The target, small ribosomal subunit protein bS6 from bacteria: MPIYESIFVCPPDLSTEELEELARKFEKIITQGQGKVISCNKLGRRKLGYEIKGYKEGFMYCLNFNSPPTLIAELEKNYRVTDKVIRHLIVKVDKKKLKEEKATSEESKDEEGKESPTSDV

The starting design, a 66-residue helical minibinder: SEEAERQYRRIYRRTKRAFKKALEEGKVKISKEKIKNFMDIFEIMSEDLEELKRIERLFEELLKNQ

This is the structural model for those sequences.
């Protein structure tokens, strides 16, 4: 099942609760489309580089997930119709670890499903 | 750090050059809206070298498969 990374930007005048509800909405779209959310990273408040829709700042989120390719059009449509999403992207990615994926494997086991978890502690 | 700033500048210039070239040559099959979204997000995600490297990788993937 393909891996995707999606980034979306929200207005800074949303409450924390509204932001979390929005992120939860998109996560639910993924899971209802038979996808699986790997992670949801809050990238924080950022300057937008220029004024967009009257805003100079925004909140950024990064979602990593597995899904069937057929889900992507639906997720993108949902981003587009949601006024609280200033900018968005979805990109199909190869099996790239977000971080802390050691390429060294001292115990060489040629076994699929031996994907190390994304934690090094 | 100065090292992170050097890498940021290098990646930023390289990505903008590749983006401009792709638009001029008409080799991209992605909408101008998607390209604009990507470029705006690219400019926003520049405080951390890891984020900048991630965005460059996503740009490469975008050009290949989207």

The site centred on the target's strands, where I7, M60, L89 and V91 offered a nonpolar surface bordered by E5, R46, Y50 and R87. Binder helix 2 covered it with F38, I41, I44 and M45. On the same helix, N37 hydrogen-bonded to the backbone of target H88, and D40 engaged target Y50 and R87. Binder helix 3 added salt bridges from E51 to target R46 and from R54 to target E5.

All structures here were predicted, and every binding outcome was computed from their interfaces rather than measured. Each design was made from the running best, initially the starting sequence, and mutations always refer to the binder.

## Design 1: K36E/N37D/L58E

K36E/N37D/L58E was predicted to be highly detrimental to binding relative to the running best. Binder K36 and N37 had hydrogen-bonded to target Y50 and H88, while L58 in helix 3 had rested against target E5 and V91. The mutant could not be placed reliably. A carboxylate beside target E5 may have been repelled, but the three mutations were not separated.

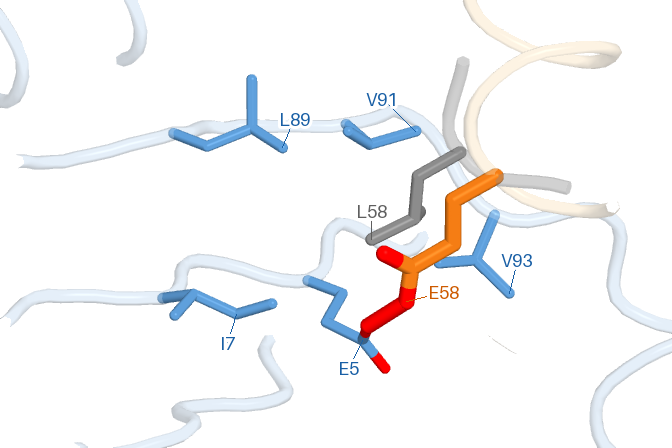
L58E with target E5, I7, L89, V91 and V93; the old side chain is gray, the new one orange and the target's residues blue. The close-ups each come from a single predicted structure, whose polar contacts are dashed; a bond that most other predictions lack is treated as absent in the text.

## Design 2: E47D

With E47D, the binder was predicted to hold the target about as firmly. This loop glutamate had only grazed target R46, and the shorter aspartate made no lasting contact, so apparently there was little to lose. The starting design stayed in place.

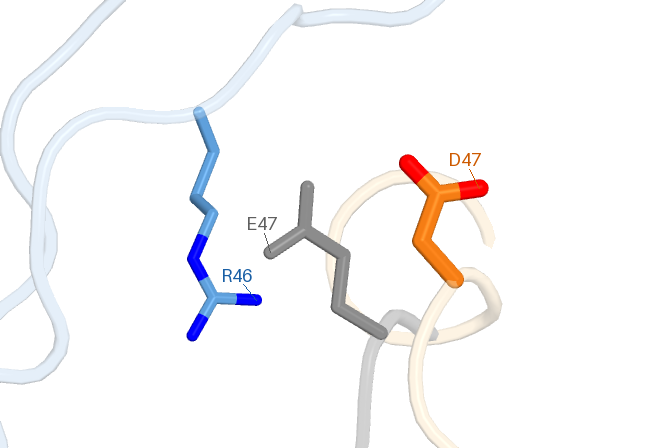
E47D with target R46.

## Design 3: E61N

The E61N variant brought no real gain or loss in predicted binding and was not kept. In helix 3, E61 had lain against target V93, near the like-charged D94. Asparagine removed that charge but only brushed target residues 91 to 94. Binder K64 gained a salt bridge to target D94, and binder R57 met target E101, without net benefit.

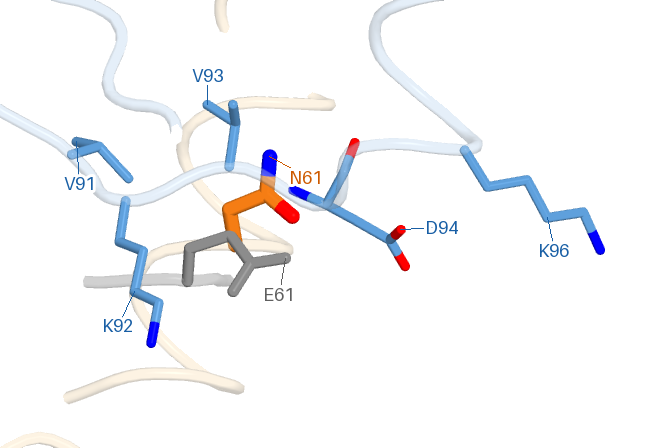
E61N with target V91, K92, V93, D94 and K96.

## Design 4: E33W/K36Y/E47Q

The computed consequence of E33W/K36Y/E47Q was preserved binding, leaving the running best unchanged. Neither new aromatic ring in helix 2 settled on the target, and position 36 lost its hydrogen bond to target Y50. Binder Q47 lay against target R46 and K47, bonding to the latter's backbone. Gains and losses may have cancelled.

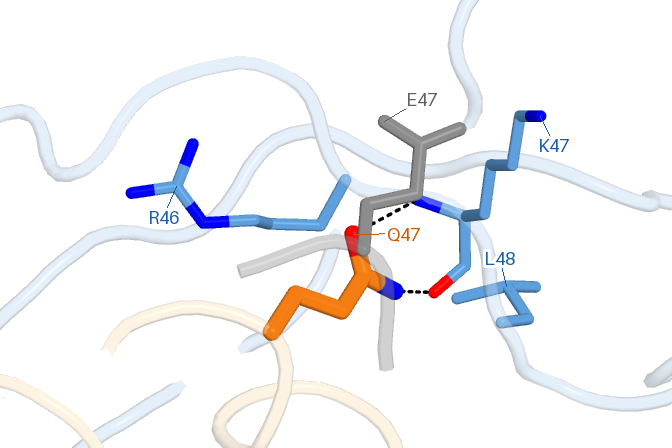
E47Q with target R46, K47 and L48.

## Design 5: M45I

Once M45I was made, the predicted interaction was undermined, and the mutation was dropped. M45 in helix 2 had packed against target I7 and M60, whereas the mutant had no dependable placement. Both side chains are nonpolar, which suggests that shape mattered: isoleucine branches near the backbone and lacks methionine's flexible reach.

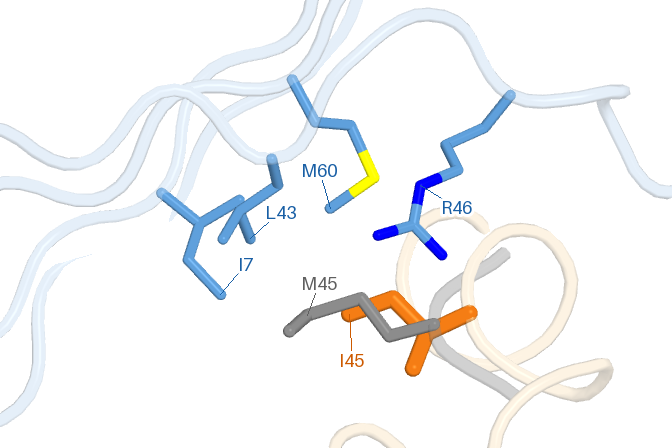
M45I with target I7, L43, R46 and M60.

## Design 6: E47N

The E47N variant was assessed next, and its predicted binding was on par with the running best, which stood. Asparagine gave up the faint touch on target R46. Together with the aspartate result, this suggested that the binder loop needed neither glutamate's length nor its charge.

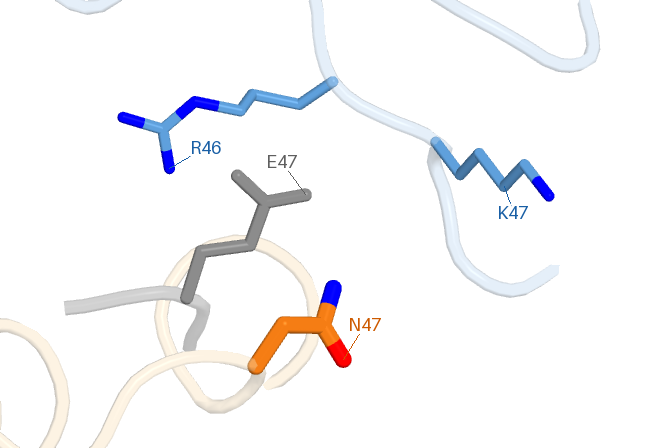
E47N with target R46 and K47.

## Design 7: K36Q

K36Q was expected to be neutral for binding and was not carried forward. Glutamine kept this helix 2 position's hydrogen bond to target Y50 while removing a positive charge near target R87. The original repulsion had therefore probably cost little.

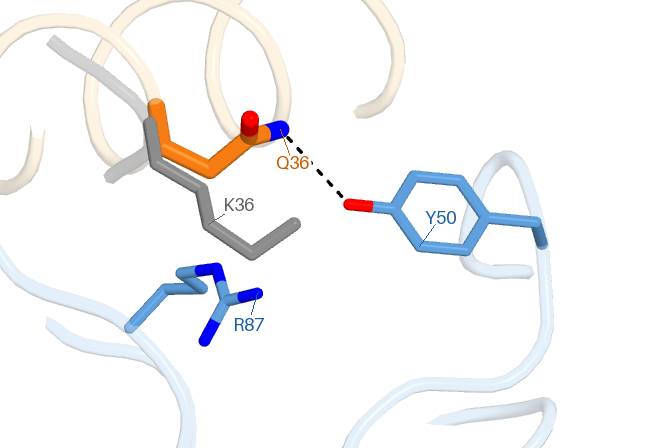
K36Q with target Y50 and R87.

## Design 8: I41D

With I41D, the modelled binder held the target far less firmly and was discarded. I41 had sat at the heart of helix 2's interface, against target I7, R87, H88 and L89. With aspartate, no trustworthy arrangement emerged. The likely reason is the cost of stripping water from a short, charged side chain on a largely nonpolar surface.

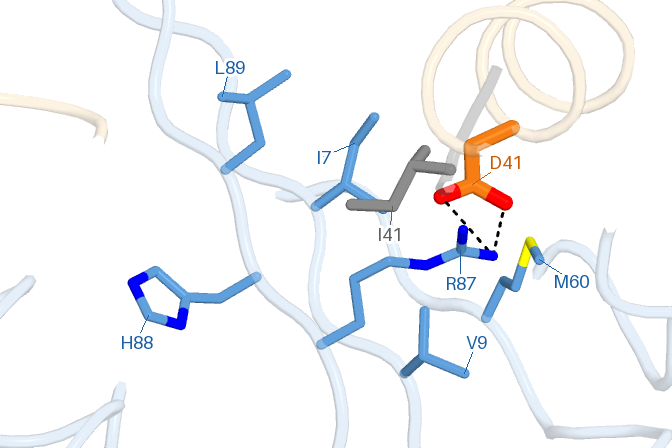
I41D with target I7, V9, M60, R87, H88 and L89.

## Design 9: K21R/I41M/E61S

The K21R/I41M/E61S variant showed neither gain nor loss in computed binding and was not adopted. Binder M41 touched the same target residues as isoleucine had, R21 in helix 1 skimmed target K92, and binder S61 had no stable partner. The binder also sat differently, so this did not establish that methionine was interchangeable with isoleucine in the original arrangement.

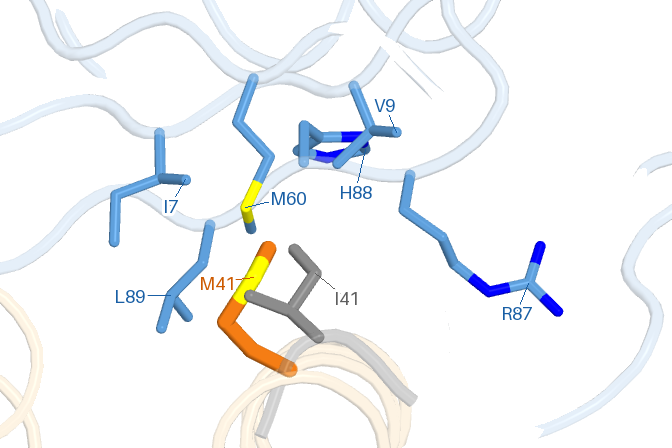
I41M with target I7, V9, M60, R87, H88 and L89.

## Design 10: Y12E/E51F/E61S

Y12E/E51F/E61S resulted in weakened predicted binding and was set aside. In helix 3, F51 traded a salt bridge with target R46 for packing against target L43 and R46. The binder shifted, its D48 took over that salt bridge, and its S61 bonded to the backbone of target K92. Position 12 in helix 1 stayed off the interface. These contacts did not clearly explain the loss.

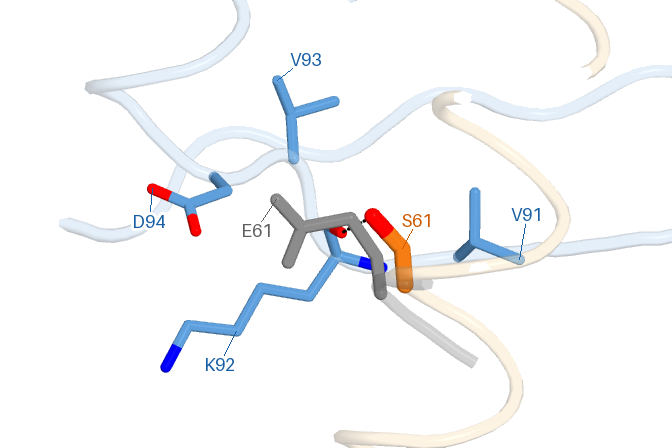
E61S with target V91, K92, V93 and D94, the old binder laid onto the new pose.

## Design 11: K34I

Once K34I was made, the predicted interaction was strengthened, and this design became the running best. K34 in helix 2 had formed a salt bridge with target E76, yet isoleucine made no persistent contact at all.

Instead, the binder shifted. In helix 1, binder E5 now paired with target R46, and binder Y8 lay against target L43 and R46. The salt bridges of binder E51 and R54 disappeared, as did the hydrogen bond from binder K36. The benefit seems to have been indirect: replacing lysine may have favored an orientation that brought helix 1 onto the site.

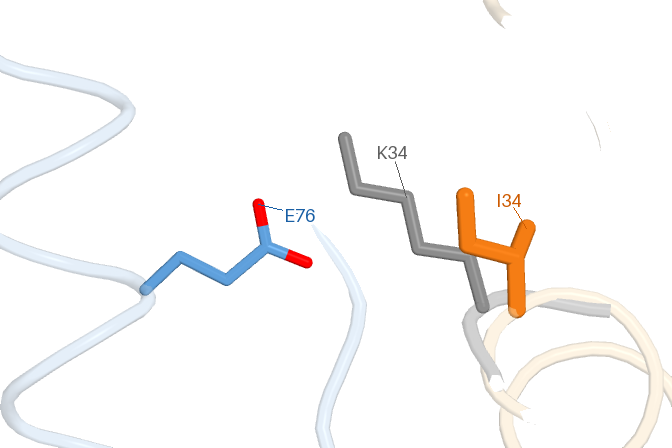
K34I with target E76.

## Design 12: Q7Y/N37T/F42M

For Q7Y/N37T/F42M, computed binding was weaker than that of the running best, which was retained. Y7 in helix 1 gained a hydrogen bond to target N41 and contact with target L43. In helix 2, however, T37 lost the backbone hydrogen bond to target H88, and M42 lost a light touch on target L89. Binder D40 also stopped packing against target R87. The losses plausibly outweighed the gains, though no mutation was isolated.

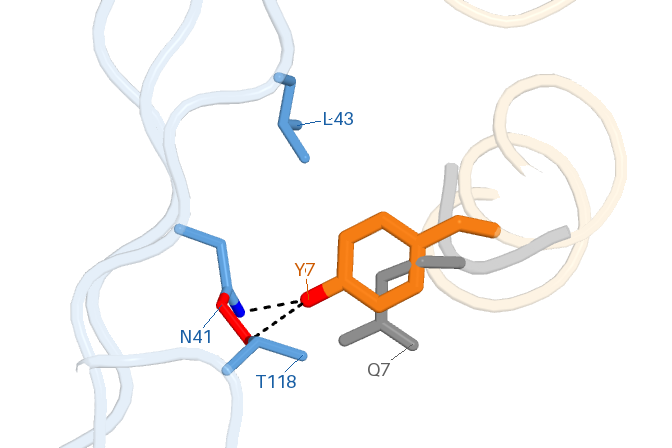
Q7Y with target N41, L43 and T118.

## Design 13: Q7S/R10T/A18K

Q7S/R10T/A18K was predicted to be severely detrimental to binding and was dropped. All three positions lay in helix 1, where R10 had touched target E101 and A18 had fitted against target V91 and V93. None of the replacements kept a firm contact. The binder shifted, losing the contacts of its E5 and Y8 and regaining the helix 3 salt bridges. A long, charged lysine may not have fitted where alanine had.

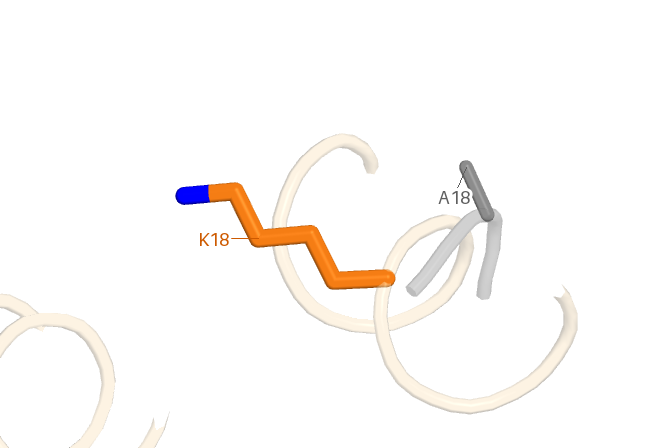
A18K, with the old binder laid onto the new pose and no target residue close enough to draw.

## Design 14: E43K

With E43K, the binder was predicted to hold the target more firmly, making it the new running best. In helix 2, E43 had lain against target G49, while lysine only brushed target Y50, and binder I11 lost contact with target I7. Direct contacts did not account for the gain. Reversing a charge near binder D40 and E47 could have stabilized the binder locally.

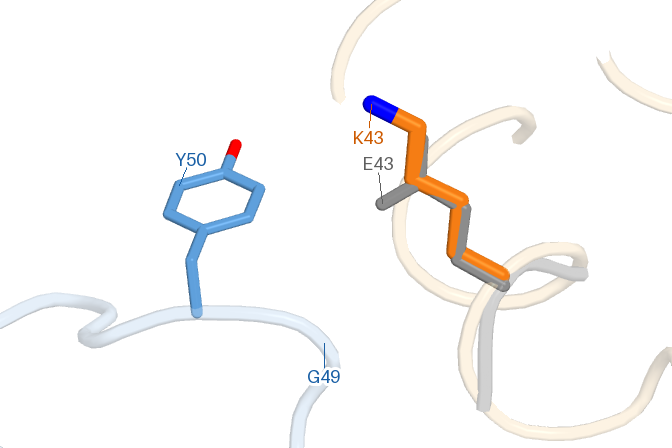
E43K with target G49 and Y50.

## Design 15: Y8F/K43A/E61R

The Y8F/K43A/E61R variant was one to drop, with far worse predicted binding. Binder F8 kept tyrosine's contacts with target L43 and R46 and added M60. Binder A43 grazed target G49, binder position 61 remained unengaged, and binder F38 lost target V91. Removing the recently adopted lysine or the tyrosine hydroxyl may have mattered, but the contacts left so large a loss unexplained.

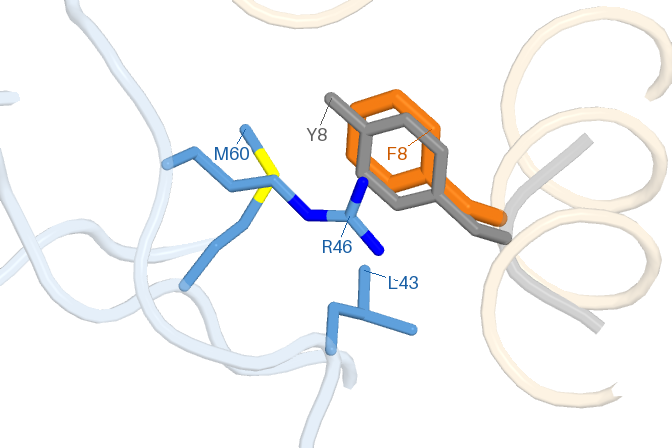
Y8F with target L43, R46 and M60.

## Design 16: E61S

The predicted consequence of E61S alone was preserved binding, and glutamate was retained. By now this helix 3 position had no regular contact with the target as either residue, which probably explains its indifference to size and charge.

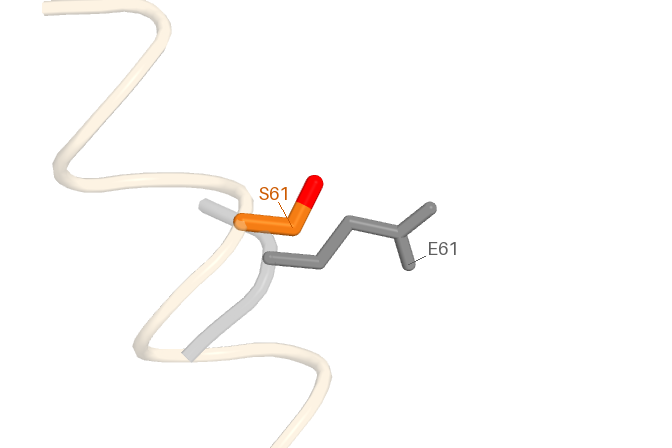
E61S, with no target residue near enough to draw.

## Design 17: I41M

Once I41M was made by itself, the modelled interaction was greatly undermined, so isoleucine stayed. Methionine still met target I7, R87, H88 and L89, but its surroundings changed. Binder T15 lost target I7 and L89, and binder N37 lost target R87, despite gains at binder Y8, I11 and K43. The longer side chain may have disturbed how helices 1 and 2 shared the surface. Its tolerance in design 9 had come with another sequence background and another pose.

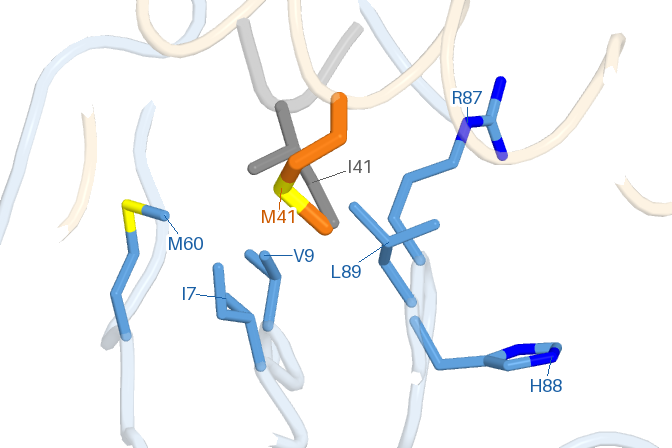
I41M with target I7, V9, M60, R87, H88 and L89.

## Design 18: Y8W/R17K/F19D

When Y8W/R17K/F19D was assessed, its predicted binding was far weaker than that of the running best, and it was discarded. In helix 1, Y8 had covered target L43 and R46, R17 had paired with target E101, and F19 had lightly touched target V91. The mutant's position on the target was uncertain. Tryptophan's bulk or aspartate's disruption of the binder's own packing could each have contributed.

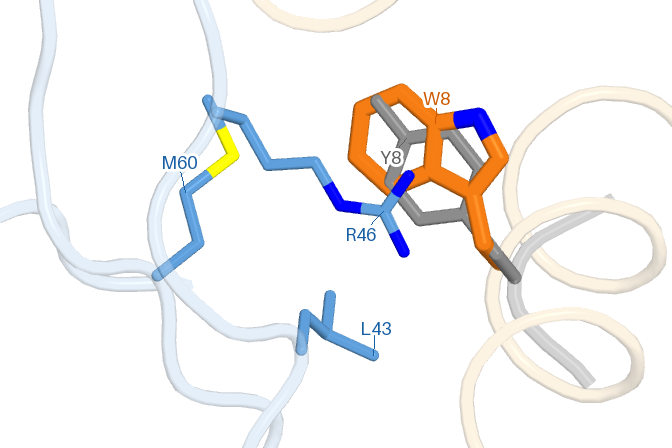
Y8W with target L43, R46 and M60.

## Design 19: R10I/K36L/E51D

R10I/K36L/E51D was predicted to be beneficial for binding and became the running best. In helix 1, I10 kept the contact with target E101. In helix 2, L36 only skimmed target R87, where lysine had packed, and position 51 in helix 3 stayed unengaged. Binder K43 now settled against target Y50, while binder I44 lost target R46. Less positive charge near target R87 might have helped, but K36Q had earlier been neutral, and the credit belonged to the three mutations together.

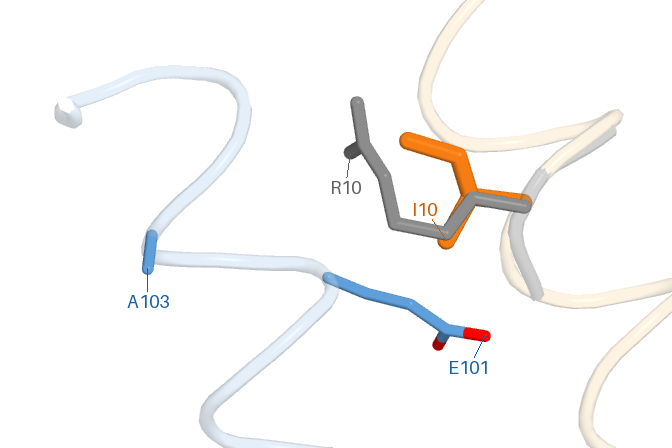
R10I with target E101 and A103.

## The overall best and its interface

The overall best was design 19, which carried R10I/K34I/K36L/E43K/E51D and was predicted to bind far better than the start: SEEAERQYRIIYRRTKRAFKKALEEGKVKISKEIILNFMDIFKIMSEDLEDLKRIERLFEELLKNQ

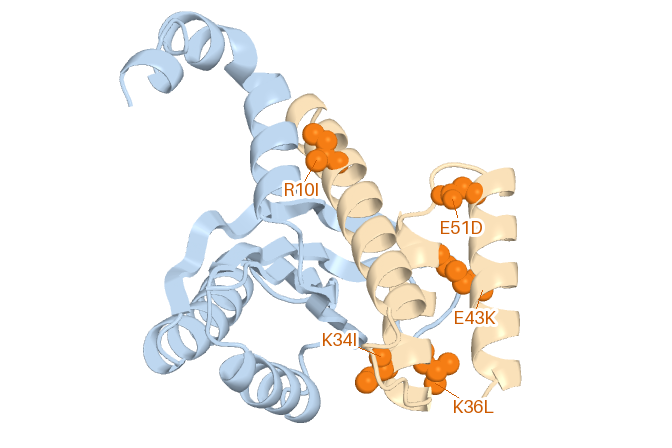
The whole final complex, with the target pale blue, the binder pale orange and the side chains that differ from the start as orange spheres.

The predictions favor a nonpolar face on binder helix 2 over the target's strands. Binder I41 covered target I7, V9 and R87 through L89, with binder F38 and F42 also on target L89. Binder I44 and M45 shared target M60. Shape counted as well as hydrophobicity, with isoleucine preferred at 41 in the later arrangement and methionine preferred to isoleucine at 45. At the polar edge, the models favor keeping binder N37 for the backbone of target H88, an acidic residue at 40 for target Y50 and R87, and lysine at 43. Support for positions 38, 40 and 44 came from contacts alone.

The predictions also favor having helix 1 on the site, an arrangement that followed from isoleucine at 34. That helix offered an acid at 5 for target R46, tyrosine at 8 for target L43 and R46, a nonpolar I11 and a small T15 over target I7, and a compact A18 against target V91. Its basic residues met the target's acids: R14 paired with target E5 and E101, R17 with target E101, and K21 with target D94. None of these helix 1 positions was tested singly.

The changes to avoid, by these predictions, are a negative charge at binder position 41, seemingly conservative swaps at 41 and 45, and combinations that pull helix 1 away or remove the backbone hydrogen bond made by binder N37. Single mutations at the peripheral binder positions 47 and 61 offered little either way.